# Reading a nanobody interface on a general stress protein

The target, from a general stress protein with an FMN-binding split barrel domain: MAEQAIDKFWDMAEDFSTCMVTTRDGNRLRSRPMAPYISRQRGEILFLTDVTSHKVDEVEAESQVALSFVQTDEYVAVSGAARVSQDRALIDEIWDDEAEAWMPEGKDGPNVGVLVVSPSQAEIWDVTSNKLTQAWEFAKAYVGQKPQPDTTENVKVSL

The starting binder, a nanobody: EVQLVESGGGLVQPGGSLRLSCAASGFLISDYLVSWVRQAPGKGLEWIGRIDPFGSTLYNPSLQSLVTISRDNSKNTLYLQMNSLRAEDTATYYCARRSGKYKGRYAYWGQGTTVTVSS

Structure prediction before any mutation:
Amino acid sequence: MAEQAIDKFWDMAEDFSTCMVTTRDGNRLRSRPMAPYISRQRGEILFLTDVTSHKVDEVEAESQVALSFVQTDEYVAVSGAARVSQDRALIDEIWDDEAEAWMPEGKDGPNVGVLVVSPSQAEIWDVTSNKLTQAWEFAKAYVGQKPQPDTTENVKVSL
Amino acid sequence: EVQLVESGGGLVQPGGSLRLSCAASGFLISDYLVSWVRQAPGKGLEWIGRIDPFGSTLYNPSLQSLVTISRDNSKNTLYLQMNSLRAEDTATYYCARRSGKYKGRYAYWGQGTTVTVSS
């Protein structure tokens, strides 16, 4: 049951081309659309980013983030911890033609980085399935390790 | 079945304009990030731009002044308006639906439509 929900999460997440990334900005939450690079093998959701951006400052101050994947009749909500990486191997692995066109410094630029999200929990709403399975499509799924009593400490340790 | 069909290509004079269409079926075009890309003869793929589910557009900075991407959700169709066309804009133009996978980023492609810019 839990393994099937985790597999369904990754299968659904890989189909989305955009998600809303929510970060904490002081006493406010801020959201923006970003293009995800879903890596089931790494257990991570990656985003190319400019390390001088506001969202990087926000993540460095508070690592907890939310991701929202939305399309017709399919909704996925993710909680997780974010970090920023400038690991050359990681940048090279996810660099693509859109990044090449958009980022004038190229993949070797000093401001190119990766926002790395390690999901800890996902909730799935999928009403596109046949009616016999619709109730199960609202089930929660845990990604990574088991939930702890509402603290970010366990998630940070597992990164 | 997911399909993307480009049309509107053809021969055009330098300085001219052309509007390409991409008719989508099997999915709602408003639910996905859909891109325009092109491939000139003997060259690699060049990303032109994209529109996201929120209607936000992003363009290749080198083409930004020459192109506009739009969509008509009632017709499930994406458009590429190109102006001030030059010989170097001769290419096959594709629309493509991008997935979230970091390998195989363009999950679905059209057959392409050929634009030839020649005097």

The site is rich in acidic residues. Target E14 and D15 lead into a loop carrying S17 and T18, while target E93, D96, D97 and E98 lie along a mostly helical stretch that continues to W102. The binder's CDR3 reaches both regions and the target strand around Y37, and its CDR1 meets target Q71 and T72. Numbering is sequential along each chain, with no antibody scheme.

Nothing here is measured in a lab: both the structures and the effect of each replacement are computed predictions. Each design is built from, and compared with, the best design so far.

## CDR2 and the target's tryptophan

L58→M in the binder is expected to leave affinity for the target about intact. The leucine rests against target W102, and so does the methionine. Either hydrophobic side chain seems able to cover the indole ring. With no clear gain, L58 stays.

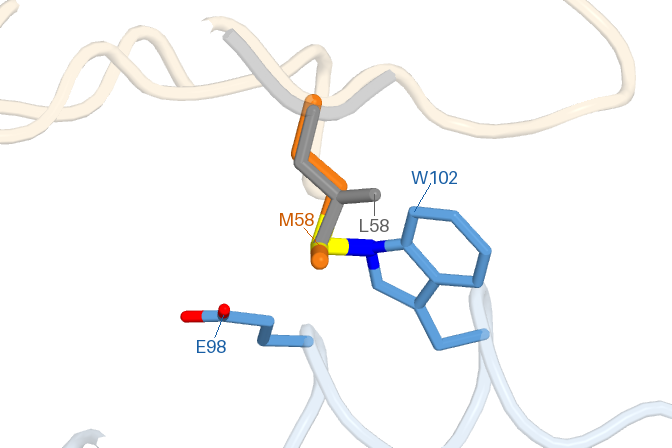
L58→M, with the old side chain in gray, the new one in orange, and target E98 and W102 in blue. Dashes in these pictures mark polar contacts in a single prediction; a bond that most other predictions lack is treated as absent in the text.

## The loops around target residues 14 to 39

Binding after S99→T is predicted to be far weaker. This CDR3 serine only brushes target E14 through S17, but its neighbor G100 makes backbone hydrogen bonds with target E14, F16 and I38. Threonine's extra methyl group may disturb that close fit, though the variant cannot be placed reliably enough to tell.

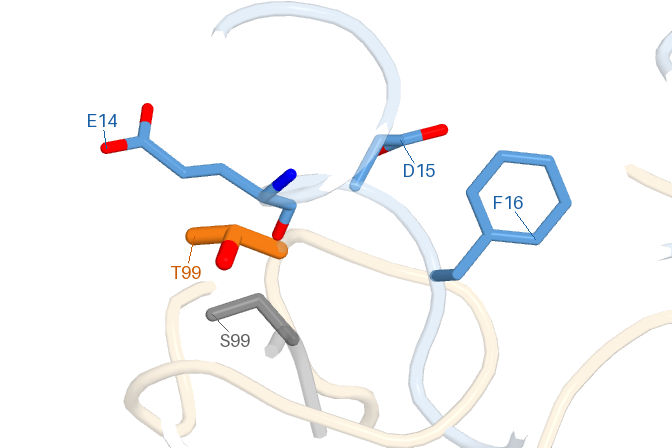
S99→T laid onto the earlier design's pose, with target E14, D15 and F16.

Y102→F probably impairs binding severely, according to the prediction. Binder Y102, also in CDR3, nestles against target Y37, S39, E93 and I94. Phenylalanine lacks only the hydroxyl, yet no convincing complex emerges. The hydroxyl may be needed to pair with polar neighbors such as target S39 and E93.

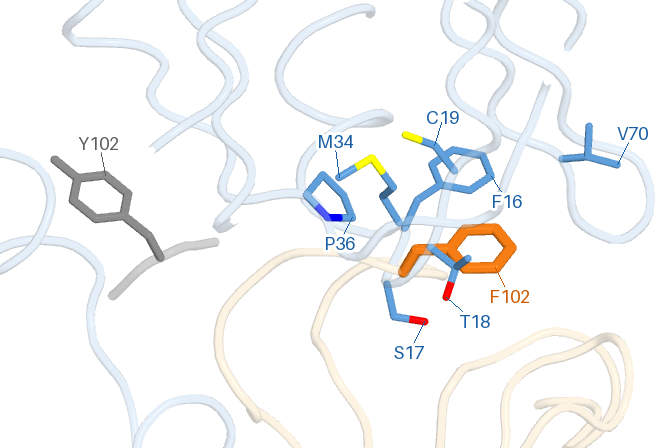
Y102→F laid onto the earlier design's pose, with target residues including F16, S17, M34 and P36.

So here's the deal with the L33→H variant: it is predicted to bind the target far worse. L33, in CDR1, hydrogen bonds to target S17 through its backbone. Histidine could offer the same bond in principle, but its arrangement on the target is uncertain. A rigid, polar ring may fit poorly where the leucine sits.

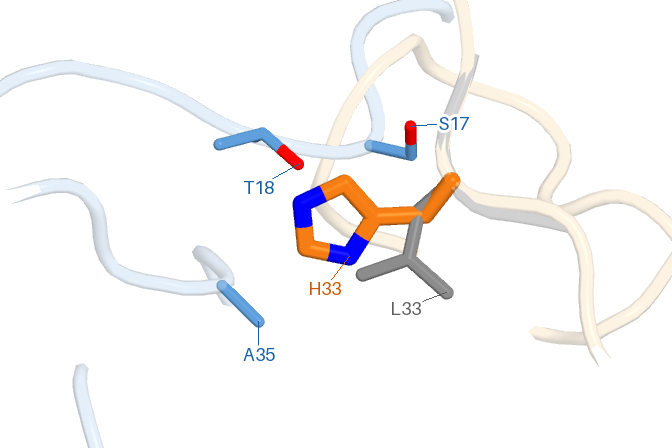
L33→H laid onto the earlier design's pose, with target S17, T18 and A35.

For the S99→P variant, the predicted affinity declines sharply. The serine's light contact with target E14 through S17 gives way to an unreliable pose. Proline removes a backbone NH and restricts the loop's shape. Together with the threonine result, this suggests that binder position 99 needs a small residue that leaves the backbone unhindered.

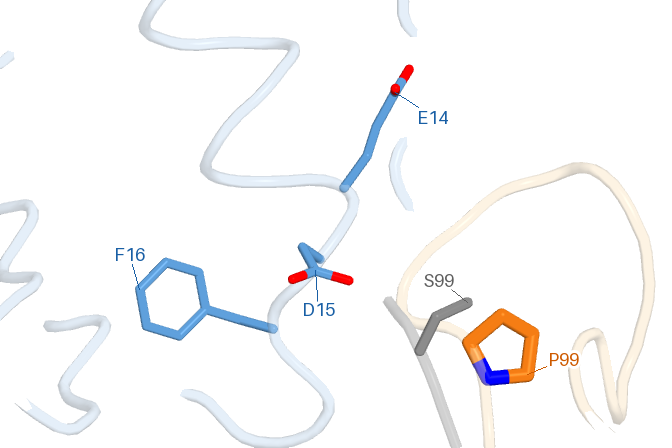
S99→P, with target E14, D15 and F16.

P53→N in the binder is expected to lower affinity for the target greatly. This CDR2 proline just grazes target T18, and the asparagine variant has no dependable placement, so contacts explain little. The proline's rigid ring may matter for holding CDR2 in shape.

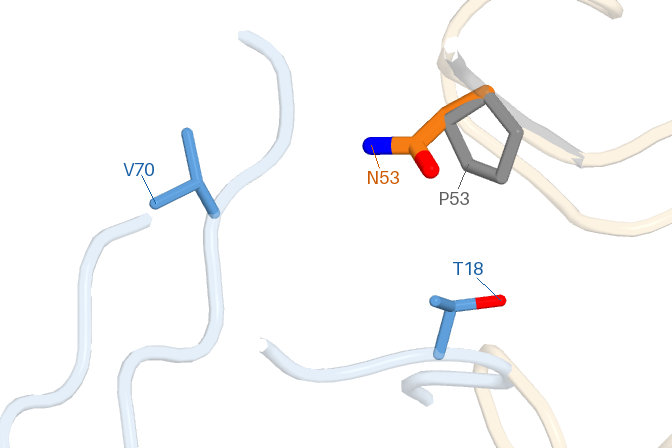
P53→N laid onto the earlier design's pose, with target T18 and V70.

Binding after R98→N is predicted to be about the same. Binder R98, in CDR3, forms a salt bridge with target E98, whereas asparagine only skims target D15 and S17. That charge pair therefore looks dispensable. The replacement brings no advantage and is not carried forward.

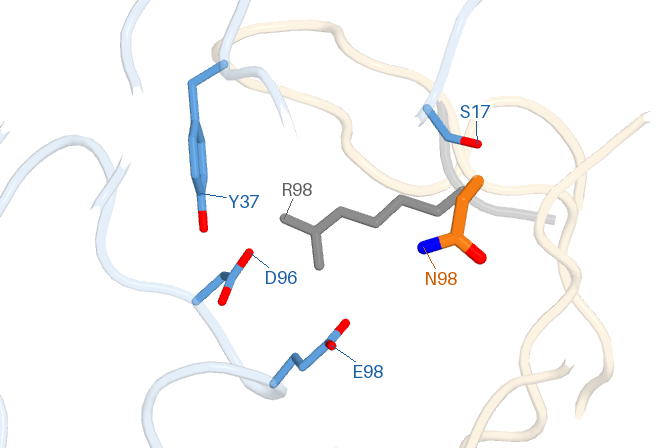
R98→N, with target S17, Y37, D96 and E98.

R98→S probably impairs binding badly, as modelled. The arginine's bridge to target E98 is removed again, and this time no trustworthy pose results. Lost charge alone cannot explain it, since asparagine is neutral too. Serine may be too small to support this part of the loop.

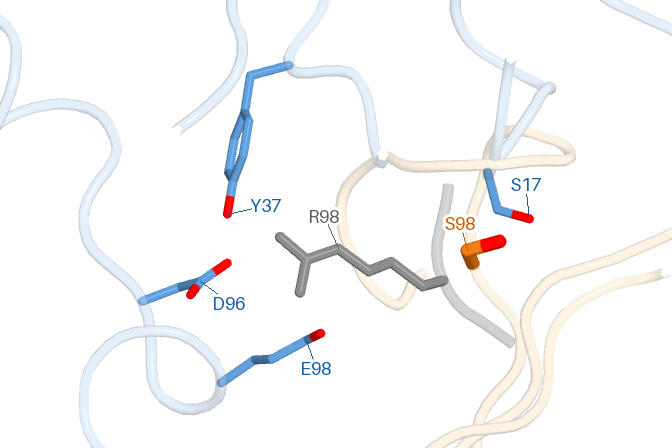
R98→S laid onto the earlier design's pose, with target S17, Y37, D96 and E98.

Here's the deal with L33→R: the variant is expected to bind far worse. Its position is too uncertain to say whether the backbone bond to target S17 survives. Positive charge might seem suited to an acidic site, but this spot apparently prefers a compact, nonpolar side chain. The starting binder remains the best design so far.

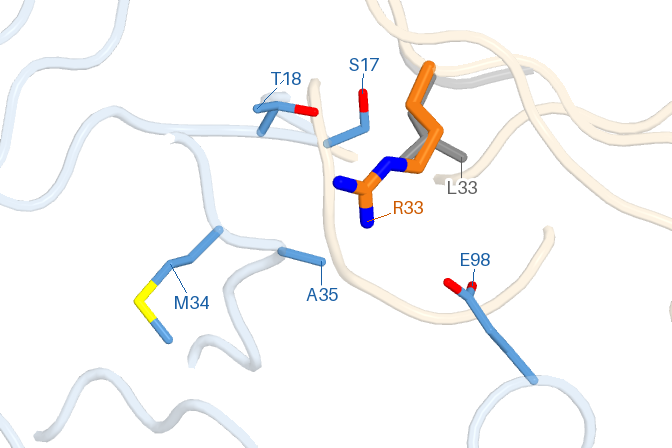
L33→R laid onto the earlier design's pose, with target S17, T18, M34, A35 and E98.

## CDR3 at the acidic patch

For the R105→K variant, the predicted affinity improves. Like the arginine, the lysine lies against target D96 and forms salt bridges with target D96 and D97. Elsewhere, binder L33 gains packing against target T18, while binder Y102 trades contact with target Y37 for L46 and adds a backbone hydrogen bond to target I38.

Lysine's smaller charged tip may let the loops settle more closely while still satisfying the acidic patch. The same Y102 shifts accompany L58→M without benefit, so they are unlikely to be the whole explanation. K105 is carried forward.

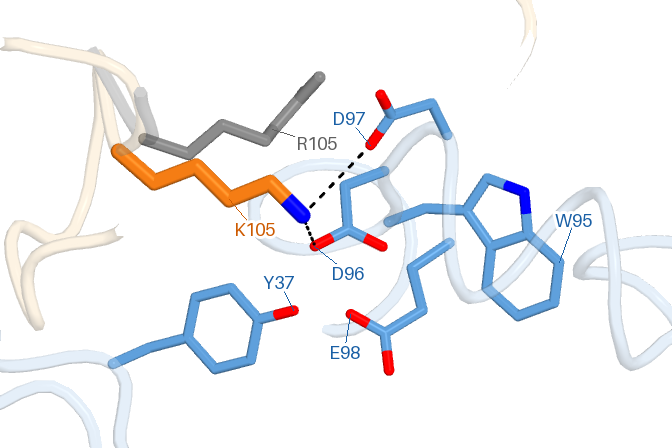
R105→K, with target Y37, W95, D96, D97 and E98.

## Around the rim of the interface

Y59→L in the binder is expected to leave affinity essentially unchanged. The CDR2 tyrosine makes only glancing contact with target W102, and leucine makes no lasting contact at all. Binder Y102 returns to target Y37 and gives up I38 and L46, at no apparent cost. Y59 stays.

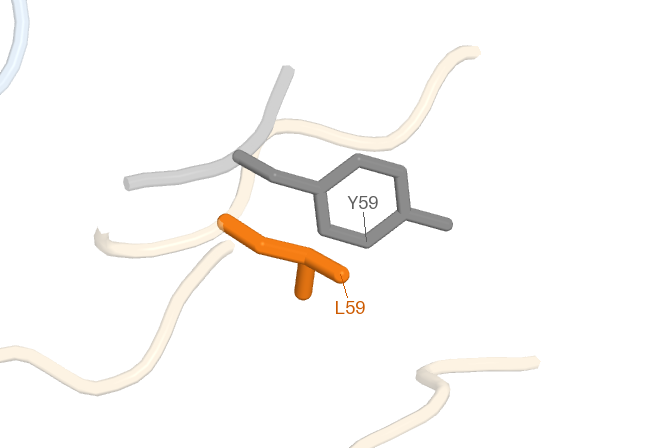
Y59→L, with no target residue close enough to be drawn.

Binding after L28→G is predicted to be weaker. The CDR1 leucine leans on target T72, and glycine has no side chain to take its place. Binder D31 also loses its hydrogen bond to the backbone of target T72, binder L33 leaves target T18, and binder R98 loses a backbone bond to target S17. Binder Y102 gains contacts with target Y37 and S39, evidently too little to compensate. The leucine may help steady CDR1 as a whole, and it is kept.

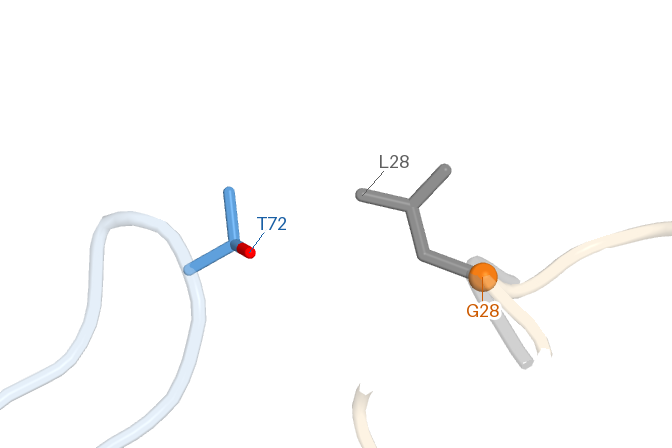
L28→G, with target T72.

K103→P probably improves binding, going by the prediction. The CDR3 lysine scarcely reaches target E93, and the proline has no consistent target partner. Binder Y102 even loses its backbone bond to target I38 and its packing with target L46, so the contacts do not explain the gain. Proline may stiffen the loop in a useful shape. P103 joins K105 in the best design so far.

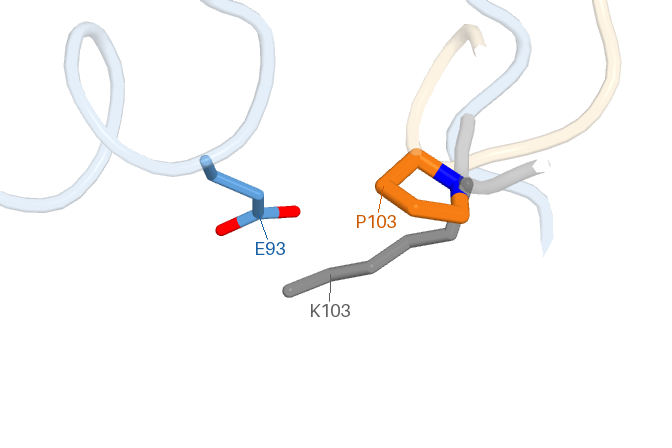
K103→P, with target E93.

As for the Y59→F variant, it is predicted to bind about the same. Neither ring holds a contact with the target in this background. Given that leucine is tolerated too, binder position 59 seems to contribute little to the interface. The tyrosine again stays.

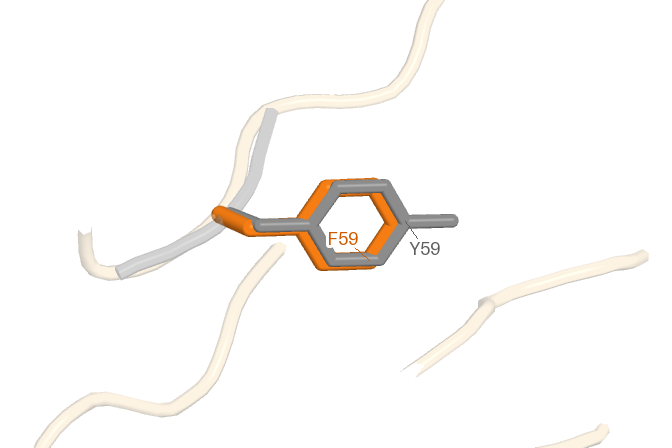
Y59→F, with no target residue near enough to show.

## CDR1 beside target S17 and T18

For the L33→F variant, the computed affinity declines steeply. Phenylalanine still touches target T18, but the leucine's backbone hydrogen bond to target S17 is gone. Binder L28 comes off target T72, and binder D31 loses both its packing with target Q71 and its bond to the T72 backbone.

The larger ring plausibly pushes CDR1 out of place. Histidine, arginine and phenylalanine all fare poorly here, which suggests that leucine's size and shape matter beyond hydrophobicity alone. L33 is retained.

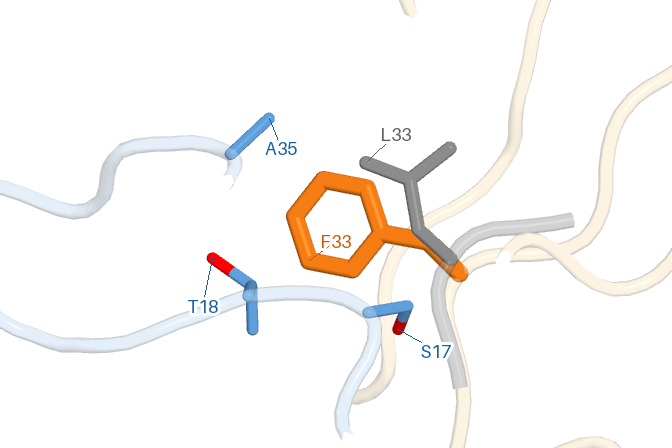
L33→F, with target S17, T18 and A35.

## The bend in CDR3

G104→H in the binder is expected to raise affinity for the target. Neither residue makes sustained contact with the target, so no direct interaction accounts for this. Replacing a flexible glycine may narrow the shapes available to the loop between binder Y102 and K105. H104 is kept.

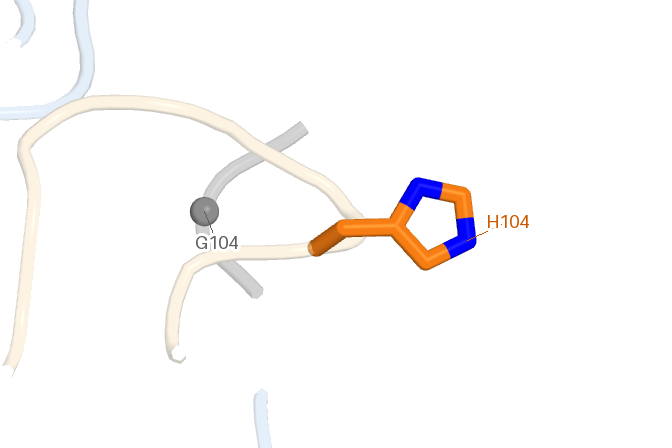
G104→H, with the old binder laid onto the new pose and no target residue close enough to be drawn.

## What this target wants from a binder

The best design overall is K103→P/G104→H/R105→K, which is predicted to bind far better than the starting nanobody.

Its sequence: EVQLVESGGGLVQPGGSLRLSCAASGFLISDYLVSWVRQAPGKGLEWIGRIDPFGSTLYNPSLQSLVTISRDNSKNTLYLQMNSLRAEDTATYYCARRSGKYPHKYAYWGQGTTVTVSS

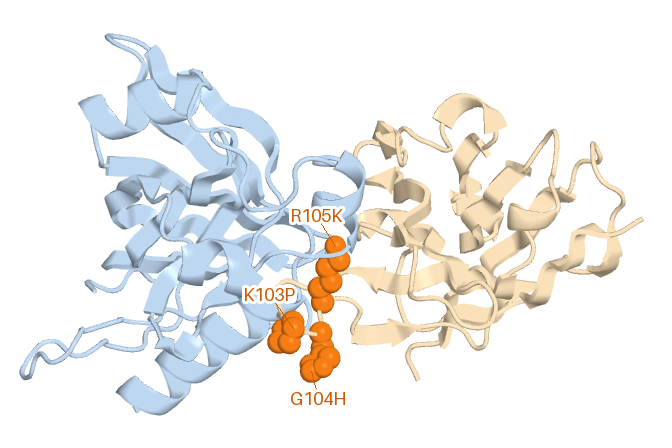
The whole final complex, with the target in pale blue, the binder in pale orange and the side chains that differ from the start as orange spheres.

The predictions favor a CDR3 that lies backbone to backbone with the target. Binder G100 hydrogen bonds with target E14, F16 and I38, with a small serine beside it at 99. Binder position 102 calls for tyrosine, which in the final complex packs between the target's strand and helix and hydrogen bonds to target S39 and E93.

The acidic residues are met by charged and polar partners. Binder K105 bridges to target D96, D97 and E98, and lysine is preferred to arginine there. Binder R97 pairs with target D15, binder R50 with target E98, and binder Y106 with target D97, though none of these three is varied. At binder positions 103 and 104, proline and histidine are favored, perhaps for loop shape.

For packing, the predictions favor binder leucines at 28 and 33, against target T72 and T18. Target W102 is covered by binder W47, P61 and position 58, where leucine or methionine serves. Binder position 59 accepts each replacement tried.

The binder replacements to avoid, on these predictions, are bulkier residues at 33, glycine at 28, asparagine at 53, threonine or proline at 99, and phenylalanine at 102. Serine at 98 is also disfavored, although asparagine is tolerated there. Positions that hardly touch the target deserve as much care as the obvious contacts, because they may set the shape of the loops that do.